User: Here is the target, the double-stranded RNA-binding domain of Bifidobacterium longum ribonuclease 3: LDWKTSLTVKAHGLGKEEPVYHMEVSGPEYAQIFTARVSLGENGDIIGIGKGSSKRKAQLAAAEAGWKSLDS

And here is the starting antibody Fv: VH: QVQLQQPGAELVKPGTSMKLSCKASGYNVAHLKIHWVKQRPGQGLEWIGMIQFLDGFVKYNENFKSKATLTVDKSSSTAYMQFSSLTSEDSAVYYCVRYLQYSRDYDEYNDYWGQGTTLTVSS VL: DIVLTQSPASLAVSLGQRATISCRASESVYSKYYDQLHWYQQKPGQPPKLLIFRGSNLQSGIPVRFSGSGSRTDFTLTINPVEADDVATYYCHQSKNELYTFGSGTKLEIK

The two are predicted to dock like this:
Amino acid sequence: LDWKTSLTVKAHGLGKEEPVYHMEVSGPEYAQIFTARVSLGENGDIIGIGKGSSKRKAQLAAAEAGWKSLDS
Amino acid sequence: QVQLQQPGAELVKPGTSMKLSCKASGYNVAHLKIHWVKQRPGQGLEWIGMIQFLDGFVKYNENFKSKATLTVDKSSSTAYMQFSSLTSEDSAVYYCVRYLQYSRDYDEYNDYWGQGTTLTVSS
Amino acid sequence: DIVLTQSPASLAVSLGQRATISCRASESVYSKYYDQLHWYQQKPGQPPKLLIFRGSNLQSGIPVRFSGSGSRTDFTLTINPVEADDVATYYCHQSKNELYTFGSGTKLEIK
């Protein structure tokens, strides 16, 4: 499974809300960098941060970081 | 659970710079997102902004961008709000807040407010 | 910014009667499956206390005489029956997209 699905499964197993990805874009138009910050529920603490050349790549990186940061 | 400690009162002179503190304690403080709220005497609540301990990312209410700077010190688990130049209109109670953490185990939101710092700007 | 308009600014209600407080948002507060509209009670010298989250969900430890209703842009806090302990100021609050605003508040008094 990809990291977004894995984080969703782990959050459910811990009794937490669904992951929400908060997106920011930086850099020049020809070399945009996407940053994703993930929380469990819209207003929750940020548990993972990821960067990438696309929204999906940033979200996958944030999901991996979030998955690793959660207590099991 | 997470607890938020603020000094009870601060008295400062106009035109000075001031840094208000909000010390977090409990487990998992490295991931906290702290919000700041202003309340002038006898008046309503105004959201100032929020900051994330994890990477220092901030979002501001546009009305406060030129007045306040939010920072965190991860080593002391403390969030700060620094004023650029104080006026009497900055006299207020300032709350730090950890909002709206849902727990399915208890079917409730965890919503923690500091007790607030009463800032008085007077000559 | 989402502007929250509360009405009335103040009201006086007899003990045992119903109090109704309105909150209207300048745009929908719906986001990520929920209306991000919440109600707080504040007594003098204290921080605000959460009563209702996400429109209609009663926070743990809050008496069932408090209830919330509405959706999208129009929300109501109802206190029924009103008790002496309910003398306070009530605020609606929205948390959509982590850009928060508060209503101007409604002071409740006992007549």

Where do they meet?

Model: Mainly along the target's Glu42–Ile46 loop, the strand residues Arg37 and Ile47–Ile49, and a second loop, Gly15–Glu18. Numbering is sequential along each chain, and antibody residues are marked VH or VL. All structures and outcomes here are model predictions, unverified by experiment.

User: What does VH Arg98Ile do as a first step?

Model: It is predicted to bind far worse than the start, which remains the current lead. VH Arg98, in CDR-H3, forms a salt bridge with target Asp45. Isoleucine cannot pair with that charge, which probably explains why the model finds no reliable placement.

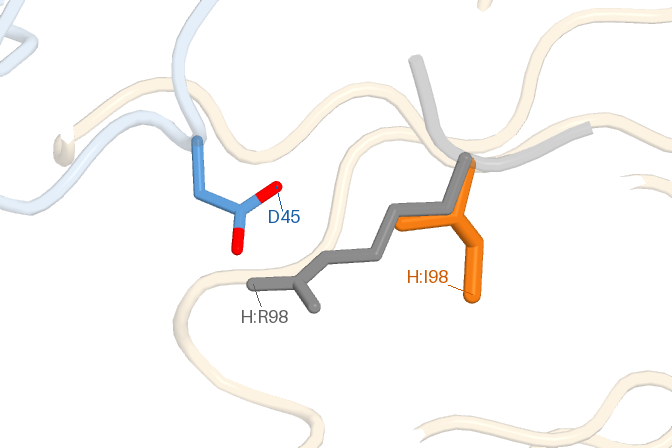
VH Arg98Ile near target Asp45, overlaid on the earlier pose, with the old side chain gray, the new one orange and target residues blue. Dashes in these pictures mark polar contacts in a single prediction; the discussion ignores those that don't recur across predictions.

User: And VH Leu54Arg + VH Tyr102Ser + VL Ser95Arg?

Model: The modelled interface deteriorates sharply. In the current lead, VH Leu54 lies against target Ile46, Gly48 and Ile49, VH Tyr102 meets target Glu17, and VL Ser95 hydrogen-bonds to target Asn43. Arginine may suit the hydrophobic patch poorly, but the variant's pose is too uncertain to tell.

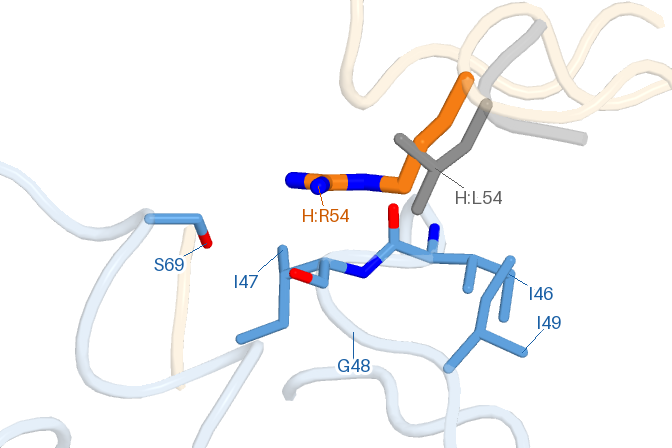
VH Leu54Arg overlaid on the earlier pose, beside target Ile46–Ile49.

User: What about VH Lys33Tyr + VH Phe57Met + VH Tyr109Pro + VL Arg54Ile?

Model: This falls far behind in the prediction, without a dependable pose. It removes the lysine that bonds to target Gly44's backbone, the ring against target Glu24 and Arg37, and a salt bridge to target Glu17. Any of these could matter, as could the proline.

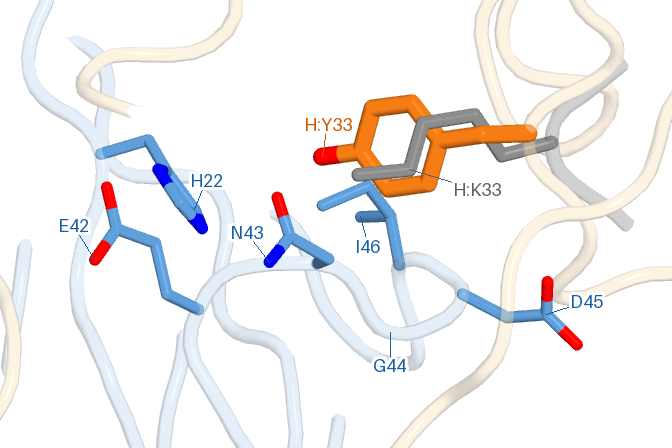
VH Lys33Tyr overlaid on the earlier pose, near target Glu42–Ile46.

User: Does VH Ala30Lys change anything?

Model: The prediction is essentially unchanged, so it is not kept. Neither residue at this CDR-H1 position holds a lasting contact with the target.

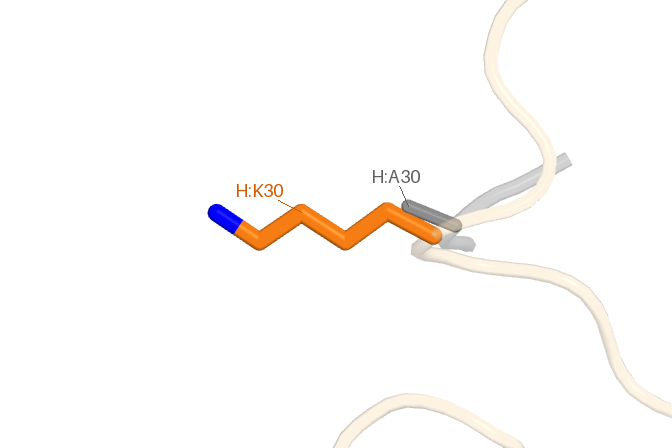
VH Ala30Lys, with no target residue near enough to draw.

User: How does VH Leu100Gly + VH Tyr102Asp + VL Tyr34Phe fare?

Model: It comes out about level, and the current lead stays. VH Asp102 retains contact with target Glu17 and adds hydrogen bonds to the backbone of target Glu42 and Asn43. VL Phe34 settles against target Glu17, and VH Glu108 pairs with target Lys16. These extra contacts bring no net gain.

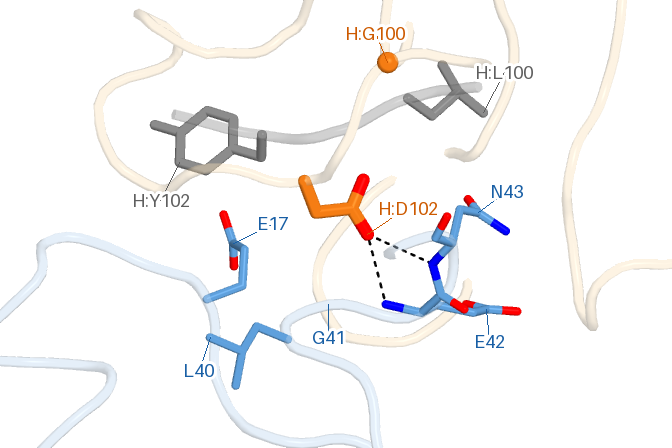
VH Tyr102Asp and VH Leu100Gly near target Glu17, Glu42 and Asn43.

User: And VH Asp55Asn + VH Tyr102Ile + VL Glu98Arg?

Model: By the model, it is much less likely to bind, and no convincing pose emerges. Neutral asparagine cannot reproduce VH Asp55's salt bridge with target Arg37, though the changes beside target Glu17 and His22 could also be responsible.

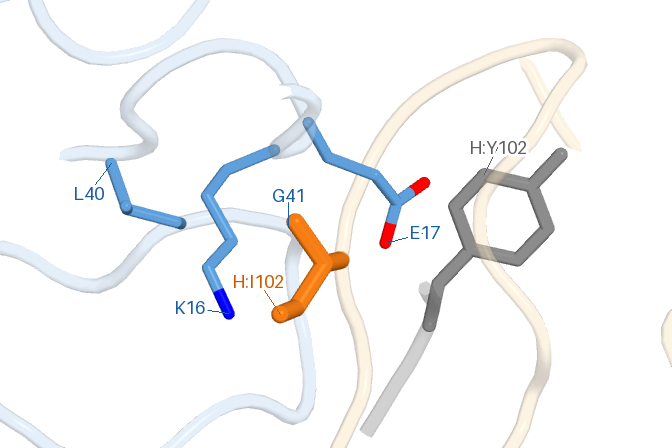
VH Tyr102Ile overlaid on the earlier pose, near target Lys16 and Glu17.

User: What happens with VH Lys33Met + VL Tyr34Arg + VL Lys96Arg?

Model: It is predicted to bind worse. VH Met33 touches target Ile46 but loses lysine's hydrogen bond to target Gly44, and VH Gln101 leaves that glycine too. New salt bridges from VL Arg34 to target Glu17 and Glu18 apparently fail to compensate.

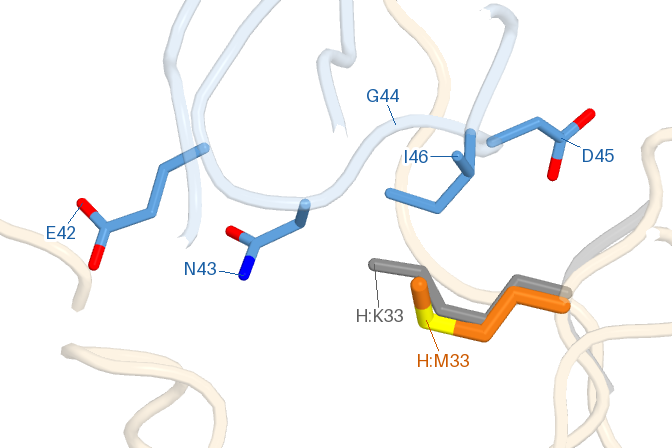
VH Lys33Met beside target Gly44, Asp45 and Ile46.

User: And VH Leu100Gly alone?

Model: The modelled interface improves, making this the current lead. The contacts do not explain it: neither residue steadily engages the target, and VL Glu98 loses touch with target His22. Glycine may let CDR-H3 settle more comfortably, a benefit its earlier companion edits perhaps masked.

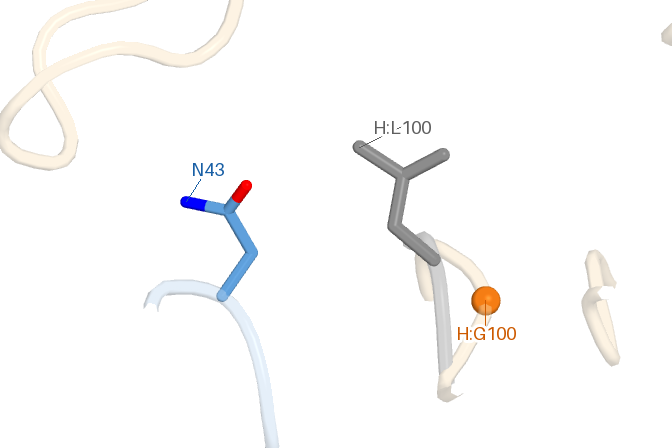
VH Leu100Gly near target Asn43.

User: What about VH Tyr27Ser + VH Leu54Gly + VH Asp55Ser + VL Asn97Leu?

Model: Predicted binding drops steeply, and the pose becomes uncertain. CDR-H2 gives up both the leucine covering target Ile46 and Ile49 and the charge paired with target Arg37. That is a plausible cause, though not an isolated one.

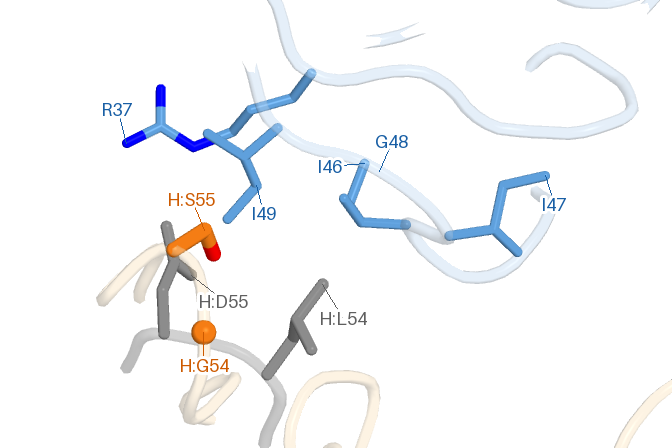
VH Asp55Ser and VH Leu54Gly near target Arg37, Ile46 and Ile49.

User: How about VH Leu32Ala + VH Lys33Arg + VL Lys32Arg + VL Ser95Asn?

Model: It comes out ahead in the prediction and becomes the current lead. Like lysine, VH Arg33 bonds to target Gly44's backbone, but it also reaches that of target Glu42, which suits arginine's multiple hydrogen-bond donors. VL Asn95 keeps serine's bonds to target Asn43 while fitting closer, and VL Arg32 shifts from target Glu42 to Val20. No edit can take sole credit.

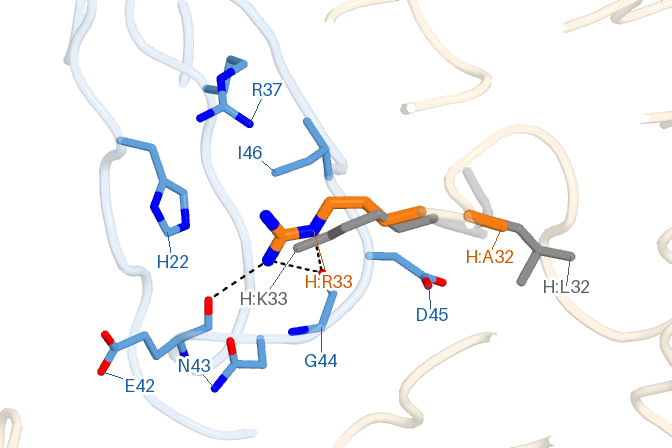
VH Lys33Arg and VH Leu32Ala beside target Glu42–Ile46.

User: And VH Arg33Lys + VH Gln101Leu + VL Tyr34Lys + VL Glu98Phe?

Model: The model rates binding far less likely. VH Lys33 holds only target Gly44, VH Leu101 loses glutamine's hydrogen bond to target Asp45, and VL Phe98 loses glutamate's polar links to target His22 and Arg37. A salt bridge from VL Lys34 to target Glu17 seems a poor exchange.

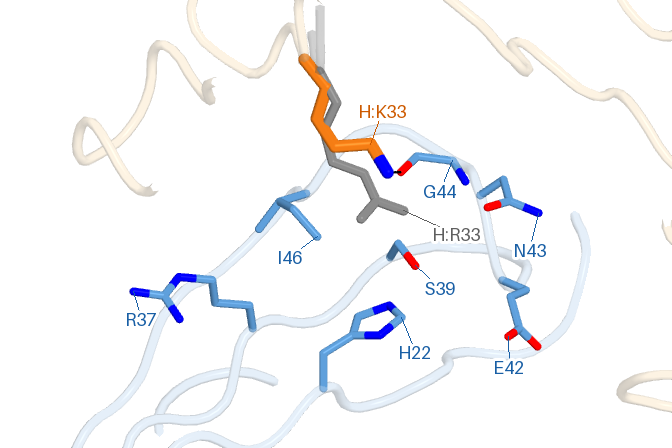
VH Arg33Lys near target Glu42, Asn43 and Gly44.

User: What does VL Asn97Gln do?

Model: Little changes in the prediction, and it is not adopted. This CDR-L3 position loses its backbone hydrogen bond to target Glu42, while VH Lys59 gains a salt bridge with target Glu24, possibly offsetting the loss.

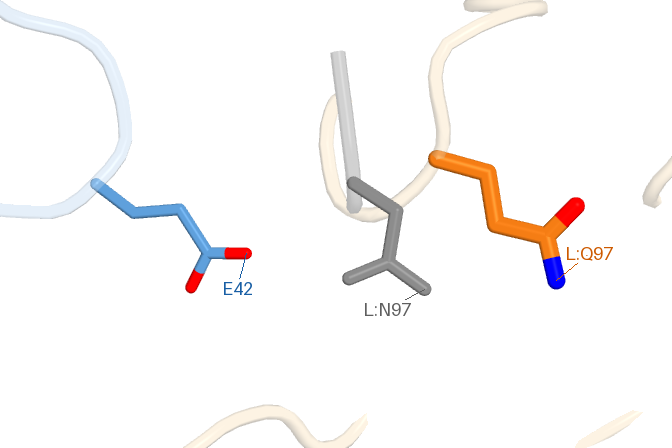
VL Asn97Gln near target Glu42.

User: And VH Gln52Ala?

Model: Predicted binding is about the same, so the current lead stands. Glutamine bonds to target Arg37 and rests against Ile46, whereas alanine only grazes Ile46. Those contacts appear dispensable.

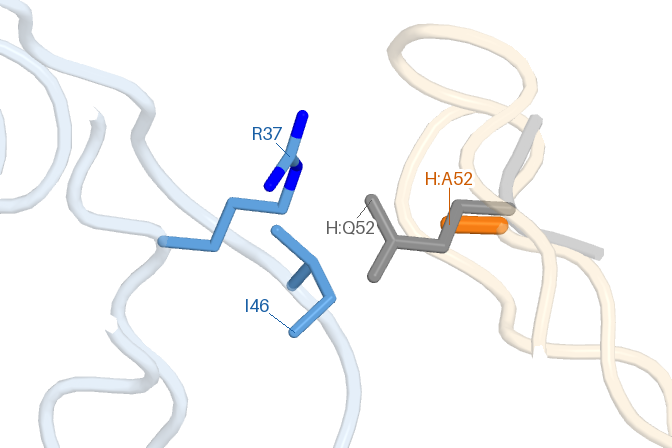
VH Gln52Ala near target Arg37 and Ile46.

User: What about VH Ser103Asp + VH Asp105Asn + VH Glu108Ile?

Model: This is predicted to bind better and takes over as the current lead. Two CDR-H3 positions that only brushed the target now engage it: VH Asp103 forms a salt bridge with target Lys16, and VH Asn105 bonds to target Leu14's backbone, where an amide can donate a hydrogen bond. VH Ile108 makes no lasting contact. Their separate contributions are unknown.

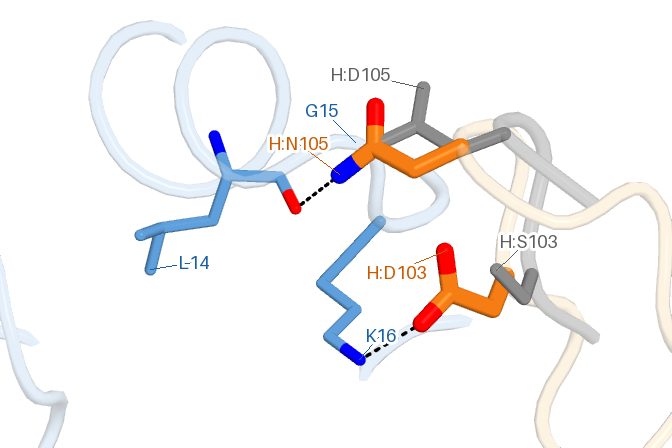
VH Asp105Asn and VH Ser103Asp beside target Leu14, Gly15 and Lys16.

User: And VH Leu54Val + VH Asp103Ala + VH Tyr109Gln + VL Arg32Met?

Model: The modelled interface deteriorates greatly. The shorter VH Val54 misses target Gly48, and VH Ala103 cannot pair with target Lys16, though VL Met32 still meets target Val20. Both losses may contribute, alongside shifts in neighbouring contacts.

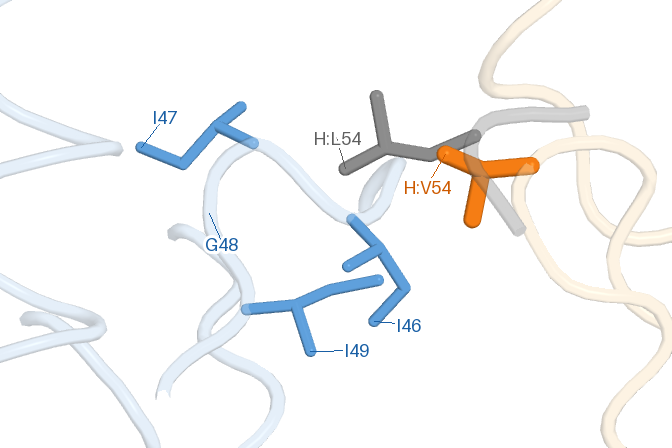
VH Leu54Val beside target Ile46–Ile49.

User: How does VH Arg98Gln + VL Tyr33Pro + VL Asn97Pro compare?

Model: It lands far behind in the prediction. The VH Arg98 salt bridge to target Asp45 becomes a neutral hydrogen bond, VL Pro33 loses tyrosine's hold on target Glu18, and VL Pro97 touches target Glu42 without the backbone bond. The lost charge fits the VH Arg98Ile result, but the prolines may also distort their loops.

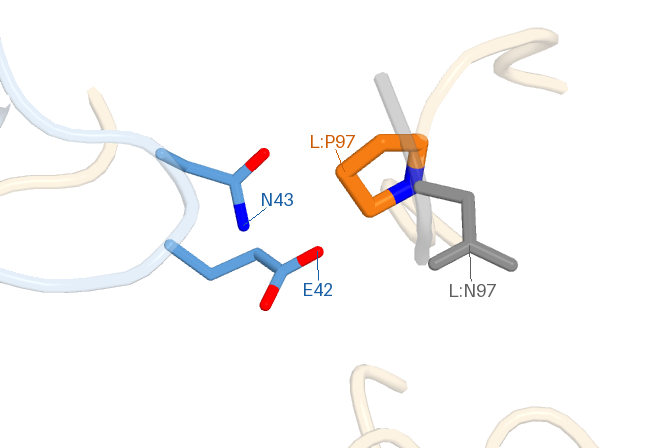
VL Asn97Pro near target Glu42 and Asn43.

User: Which design is best overall?

Model: The current lead, which has a confidently modelled interface and is predicted to bind far better than the start. It carries VH Leu32Ala + Lys33Arg + Leu100Gly + Ser103Asp + Asp105Asn + Glu108Ile and VL Lys32Arg + Ser95Asn.

Its sequence is: VH: QVQLQQPGAELVKPGTSMKLSCKASGYNVAHARIHWVKQRPGQGLEWIGMIQFLDGFVKYNENFKSKATLTVDKSSSTAYMQFSSLTSEDSAVYYCVRYGQYDRNYDIYNDYWGQGTTLTVSS VL: DIVLTQSPASLAVSLGQRATISCRASESVYSRYYDQLHWYQQKPGQPPKLLIFRGSNLQSGIPVRFSGSGSRTDFTLTINPVEADDVATYYCHQNKNELYTFGSGTKLEIK

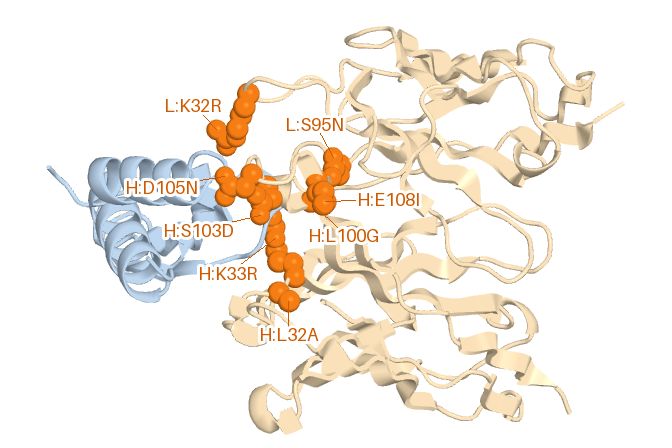
The final complex, with the target pale blue, the antibody pale orange and the changed side chains as orange spheres.

User: So what does this target want from a binder?

Model: The predictions favor a polar grip on the target's Glu42–Ile46 loop: positive VH Arg98 opposite Asp45, VH Arg33 donating hydrogen bonds to the backbone, and VL Asn95 at Asn43. Alongside, they favor hydrophobic VH Leu54 over target Ile46 and Ile49, acidic VH Asp55 and Asp103 opposite target Arg37 and Lys16, and VH Asn105 at target Leu14's backbone. Only the arginine at VH 98 and the glycine at VH 100 are supported by single edits; the rest is inferred from combinations.

VH 30, VH 52 and VL 97 each tolerate the lone substitution tried. The predictions argue against removing the charge at VH 98, shrinking or charging VH Leu54, or trading hydrogen bonds to the Glu42–Ile46 loop for extra salt bridges at target Glu17.